# Mutations in a minibinder against Megamonas phosphoglycolate phosphatase

The target is phosphoglycolate phosphatase from Megamonas.

Target sequence, possibly a single domain: MQNIIFDIDGTLWDSTDVVAESWNAAIRDTAGIEANLDGDRLKQLFGKTMDEIGRLMLPNLDDKKRKEVCNACYQYEDEYLLKNSGVFYDGVTETINKLAEKYNLYIASNCQKGYIELTMKYGNFTDKIKDFICFDDTRLPKGENIKILMQRNNMKEAIYVGDIQGDFEASKVANIPMIYASYGFGKVENPDYTIKDIKEIPALMEKINEK

Starting binder sequence: QELTEEEQLIELKIEFYTLLYIKYPELMSPSNKSESQKIQEKVYNMDLEEMKEYLEEFKEKIR

Co-folded model of the target and the binder:
Amino acid sequence: MQNIIFDIDGTLWDSTDVVAESWNAAIRDTAGIEANLDGDRLKQLFGKTMDEIGRLMLPNLDDKKRKEVCNACYQYEDEYLLKNSGVFYDGVTETINKLAEKYNLYIASNCQKGYIELTMKYGNFTDKIKDFICFDDTRLPKGENIKILMQRNNMKEAIYVGDIQGDFEASKVANIPMIYASYGFGKVENPDYTIKDIKEIPALMEKINEK
Amino acid sequence: QELTEEEQLIELKIEFYTLLYIKYPELMSPSNKSESQKIQEKVYNMDLEEMKEYLEEFKEKIR
Repeated sequence: MQNIIFDIDGTLWDSTDVVAESWNAAIRDTAGIEANLDGDRLKQLFGKTMDEIGRLMLPNLDDKKRKEVCNACYQYEDEYLLKNSGVFYDGVTETINKLAEKYNLYIASNCQKGYIELTMKYGNFTDKIKDFICFDDTRLPKGENIKILMQRNNMKEAIYVGDIQGDFEASKVANIPMIYASYGFGKVENPDYTIKDIKEIPALMEKINEK
Repeated sequence: QELTEEEQLIELKIEFYTLLYIKYPELMSPSNKSESQKIQEKVYNMDLEEMKEYLEEFKEKIR
């Protein structure tokens, strides 16, 4: 196993406080609604598509207005994150730097264009990630995007690191095992592997590859 | 044993985006979001026969 593919939100960093603030402003400015989102609410929503999130946050808007508001949410989110980083889990950059010495590292995330690049910049590990893909690249579900990432990088095998049940389902679509980051946002039933701290990954990879 | 029509469509879209981003990696950049969104919207709305034809035309174009 030489290829490791990471999720972002709930795996590498927690951006939920900054994102909640930005979406509250966007929803207020675009629809006149006080959504009163906070980080804990966003942890329940993150991992879903933006269309699903919009229906949960804004059930009383028609589809056209809801899409307008959701687009504004992404625009405000991009602006807020340019000024304020998410909060990286302890040891993320150190672990990525260590893994990059032995493994090819990638990112696959259900996010808008530019989000992955900004996260890597804030974490100071841009040069350690060989390639990445986001939802906005294809508008396909995460599992299919992982297949695309694997094919264009000639990966015969990989391992996915994520934190929610949707990540596990995506790993099955891509026919790869998953490391469940239990410190993240969600719960996963019967994951292939579990970590309580991202710093556990180097030792776990050695065990998976046993020599 | 055989893929459903929906599964076939998904596999064609996977192949298309794999080739697209190998050939035109600049379309992944945020600065080209408008152009990449036009392609994505077109592909999103295709049925199986439309996607087969589009992929074949694309393969000839990038040959």

Every structure and binding effect described here is predicted by computation rather than measured.

## Helix 1 and the adjoining loop

The first variant carries Tyr17→Arg in binder helix 1 and is predicted to bind far worse than the starting design, which remains the baseline. Tyr17 lies against the target's Thr138 and Leu140, whereas the arginine variant cannot be placed reliably. A flexible, charged side chain is probably a poor substitute for a ring on this partly nonpolar surface.

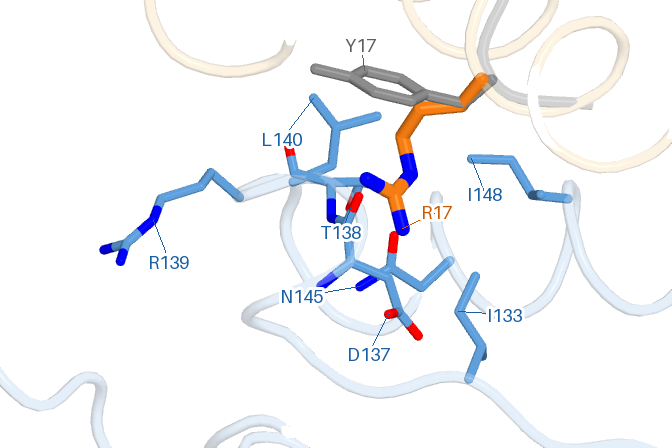
Tyr17→Arg overlaid on the baseline pose, with the old side chain gray, the new one orange and target residues, including Thr138, Leu140 and Ile148, blue. The close-ups each come from a single predicted structure, whose polar contacts are dashed; the discussion ignores those that don't recur across predictions.

Leu27→Pro, in the binder's loop after helix 1, is expected to hurt greatly and is dropped. Leucine only grazes target Lys113, and proline makes no lasting contact. Elsewhere, binder Tyr17 loses target Leu140, binder Tyr21 shifts from target Asp137 to Arg152, and binder Tyr44 gains target Asp136 and Thr138. Proline's restricted backbone may reshape the loop and displace the helices.

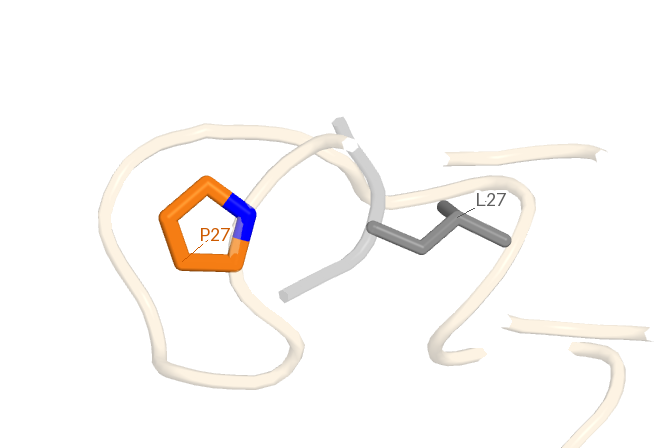
Leu27→Pro, with the old binder overlaid on the new pose and no target residue near enough to draw.

In the same loop, Pro30→Ile is predicted to destabilize the complex, so proline stays. Both side chains rest against target Lys113, and the contacts do not explain the difference. Proline's rigidity may help shape the loop here.

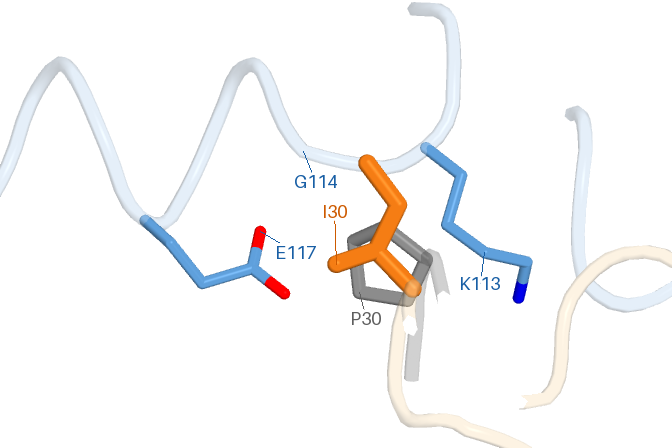
Pro30→Ile beside target Lys113, Gly114 and Glu117.

With Ile14→Ala in helix 1, the design is predicted to bind much worse, and the baseline stands. Isoleucine spans target Glu144, Lys147 and Ile148, while alanine reaches only Ile148. The salt bridge from binder Glu11 to target Lys147 also disappears, and binder Tyr17 and Thr18 lose target Leu140 and Arg152, respectively. Isoleucine's nonpolar bulk appears to seat this stretch of helix.

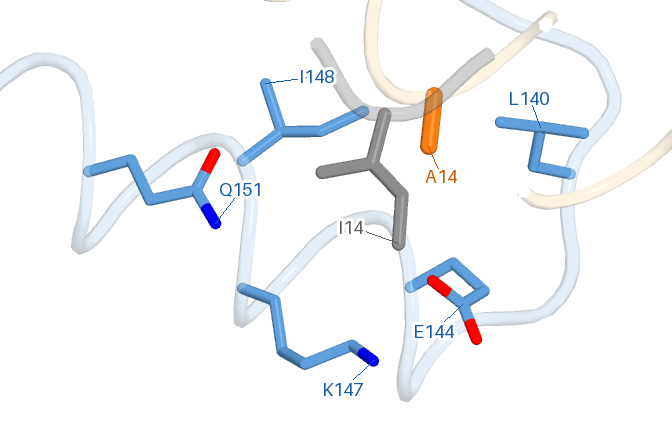
Ile14→Ala among target residues including Glu144, Lys147 and Ile148.

The loop mutation Pro30→Tyr is expected to hurt severely and is discarded. Where proline meets target Lys113, tyrosine leaves the binder without a credible bound position. Taken with the isoleucine result, this suggests that the site prefers a compact, rigid residue.

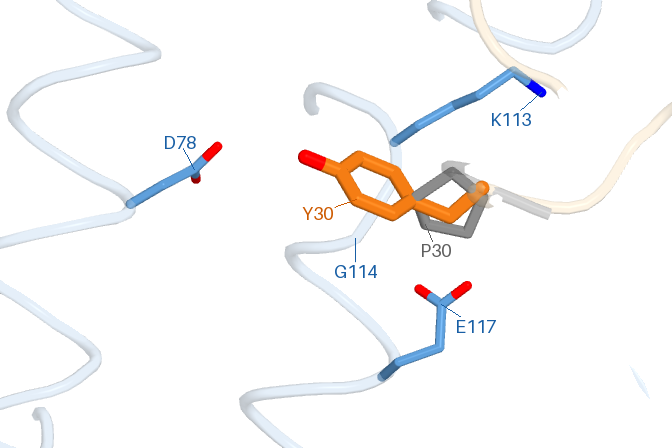
Pro30→Tyr with target Asp78, Lys113, Gly114 and Glu117.

Tyr21→Arg, in helix 1, is predicted to destabilize the complex strongly and is not kept. Tyrosine leans on target Asp137 and hydrogen bonds to its backbone, but the variant's placement is too uncertain to assign contacts. Repulsion from the target's nearby Lys113 and Arg152 is one possible cause.

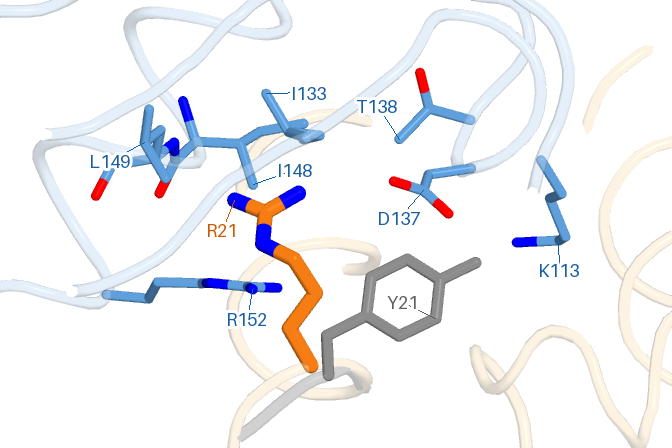
Tyr21→Arg overlaid on the baseline pose, near target Lys113, Asp137 and Arg152.

A variant combining Ile14→His and Tyr17→Trp in helix 1 is predicted to bind far worse, and neither mutation is retained. The original pair covers target Thr138, Leu140, Glu144, Lys147 and Ile148, and no dependable arrangement emerges for the new pair. Histidine's polarity or tryptophan's size could spoil the fit, but their effects cannot be separated.

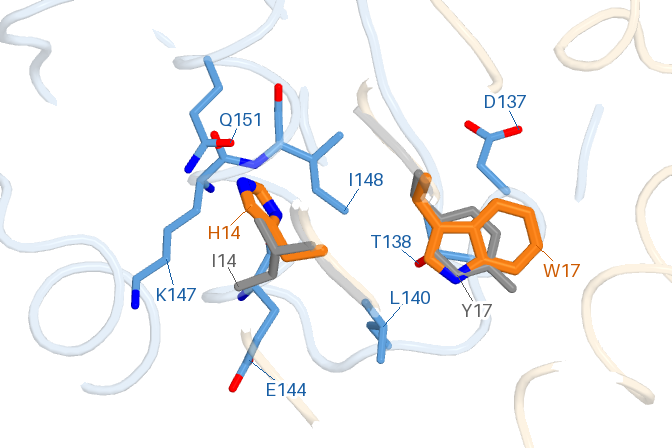
Ile14→His and Tyr17→Trp overlaid on the baseline pose, near target Thr138, Leu140, Glu144, Lys147 and Ile148.

## Helices 2 and 3

Together, Glu35→Ile and Glu41→Asp in helix 2 are predicted to stabilize the complex, and this variant becomes the baseline. Position 35 has no persistent target contact with either side chain. Glu41 has none either, but the shorter Asp41 forms a salt bridge with target Arg139, perhaps because it holds the same charge in a more suitable place. The bridge is a plausible source of the gain, although neither mutation is tested alone.

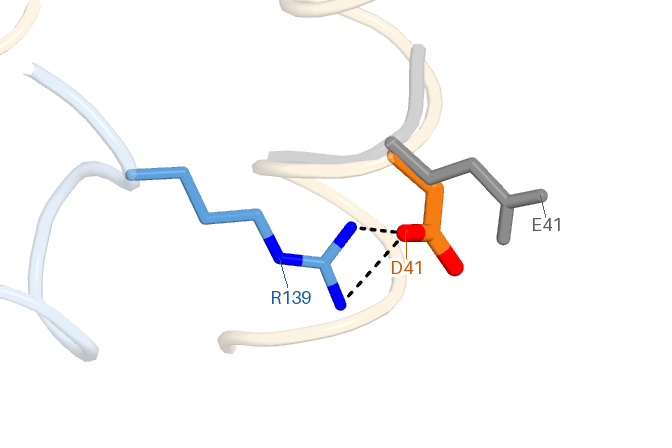
Glu41→Asp beside target Arg139.

In helix 3, Met51→Ala is expected to hurt substantially, so methionine remains. Neither residue engages the target steadily, yet binder Tyr21 loses its hold on target Asp137, and binder Ile22 parts from target Arg152. Methionine may support the binder's own fold, with alanine leaving a gap that lets helix 1 shift.

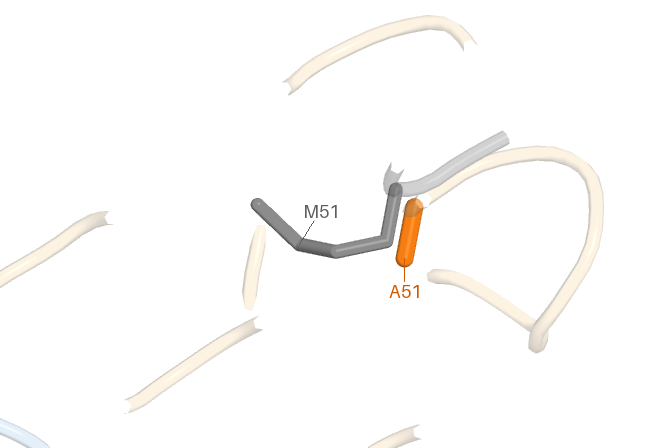
Met51→Ala, with no target residue within drawing range.

Gln37→Asp in helix 2 leaves predicted binding about the same and is not carried forward. Glutamine only brushes target Arg139, whereas aspartate forms a salt bridge with it, and binder Gln40 gains a hydrogen bond to the same arginine. Since binder Asp41 already pairs with that charge, another acid may gain too little to outweigh the cost of shedding water.

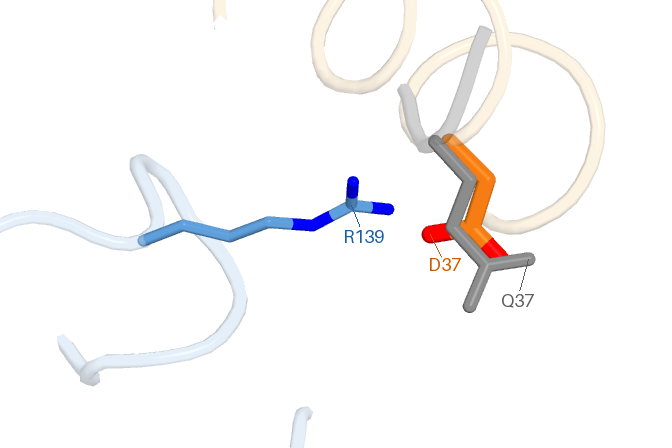
Gln37→Asp beside target Arg139.

## Helix 1 opposite target Glu144 and Arg152

Pairing Ile10→Asn with Ile22→Val in helix 1 gives a design that is predicted to bind worse, and both are set aside. Asn10 keeps isoleucine's contact with target Glu144 and adds a hydrogen bond, while Val22 still touches target Arg152. However, the salt bridge between binder Asp41 and target Arg139 is lost. That loss or the smaller nonpolar surface could be responsible, and neither mutation can be singled out.

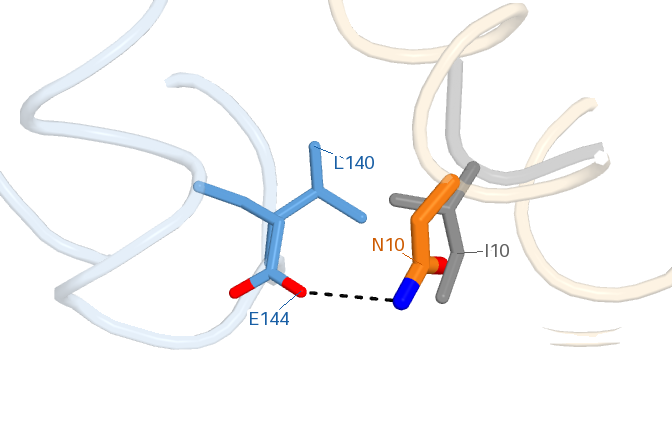
Ile10→Asn near target Leu140 and Glu144.

Tyr21→Ser, also in helix 1, is expected to help and joins the baseline. Just before this mutation, tyrosine sits against target Asp137 and Arg152 and hydrogen bonds to the Asp137 backbone. Serine gives up Asp137 and hydrogen bonds to Arg152, which in turn loses contact with binder Met28. A small, neutral hydroxyl group seems to suit this positively charged neighbor better than a bulky ring or another positive charge.

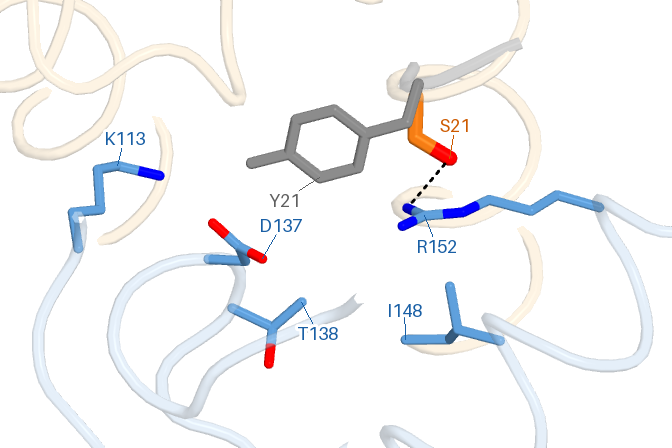
Tyr21→Ser among target residues including Asp137, Thr138 and Arg152.

## Helices 1 and 2 across target Asp136 to Arg152

Gln40→Thr in helix 2 is predicted to stabilize the complex and is adopted into the baseline. Glutamine hydrogen bonds to target Arg139 and to the backbone of Asp136 and Asp137. Threonine drops these bonds but stays nestled against target Thr138 and Arg139. Binder Tyr44 now also meets Arg139, while binder Lys33 loses a salt bridge with target Asp136. The contacts alone do not account for the gain, though a shorter, less flexible side chain may let the helix settle more easily.

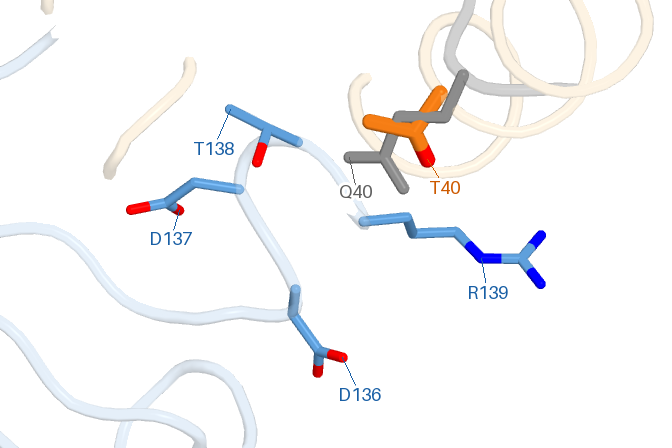
Gln40→Thr with target Asp136, Asp137, Thr138 and Arg139.

Applied to this baseline, Tyr17→Arg is again predicted to bind far worse and is rejected. The helix 1 tyrosine now covers target Ile148 as well as Thr138 and Leu140, and with arginine no trustworthy complex is modelled. The same outcome in two backgrounds supports a role for the ring as an anchor.

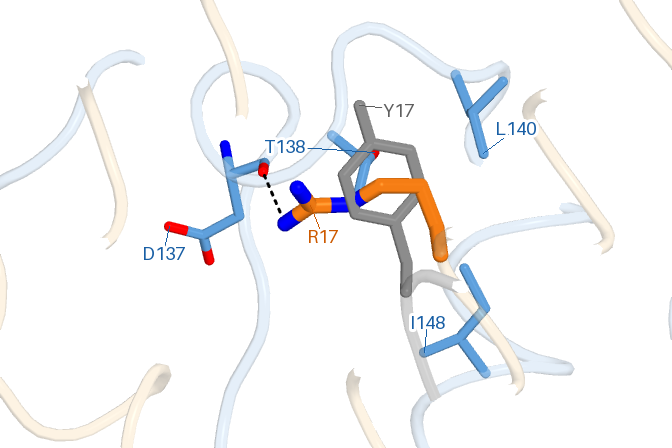
Tyr17→Arg near target Asp137, Thr138, Leu140 and Ile148.

Ile22→Lys in helix 1 is expected to make little difference, and isoleucine is kept. Both residues lie alongside target Arg152. Lysine's hydrocarbon stem may supply similar contact while its charge points toward solvent.

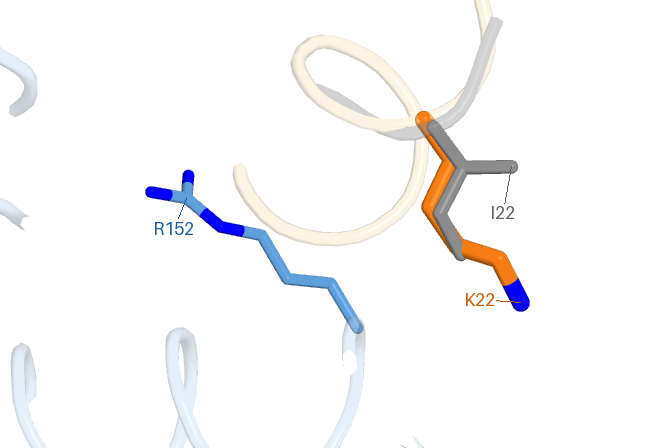
Ile22→Lys beside target Arg152.

## The interface as a whole

The best design carries Tyr21→Ser, Glu35→Ile, Gln40→Thr and Glu41→Asp. It is predicted to bind far better than the starting design, and its interface is modelled with confidence.

Final binder sequence: QELTEEEQLIELKIEFYTLLSIKYPELMSPSNKSISQKITDKVYNMDLEEMKEYLEEFKEKIR

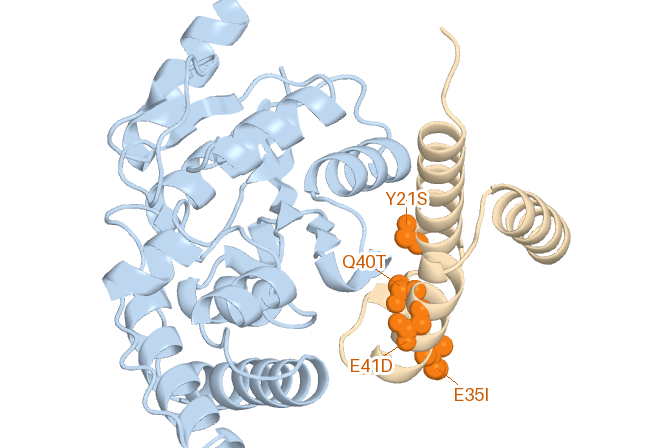
The final complex, with the target pale blue, the binder pale orange and the side chains that differ from the start shown as orange spheres.

The predictions favor a helix 1 that lays nonpolar side chains across the target's Thr138, Leu140, Glu144, Lys147 and Ile148, chiefly a branched aliphatic residue at binder position 14 and tyrosine at 17. Binder Thr18, never varied, adds a hydrogen bond to target Gln151. Beside target Arg152, a small, neutral hydrogen-bonding residue is preferred at position 21, while position 22 accepts isoleucine or lysine. On helix 2, the favored arrangement sets a compact threonine at 40 against target Thr138 and Arg139 and pairs that arginine with aspartate at 41, a mutation tested only alongside isoleucine at 35.

The predictions disfavor arginine at binder positions 17 and 21, alanine at 14, and bulkier replacements for Pro30. Proline at 27 and alanine at 51 are also best avoided, even though these positions have little or no target contact. Extra hydrogen bonds and salt bridges do not reliably improve predicted binding, which appears to depend more on side chains that fit and a fold that holds them in place.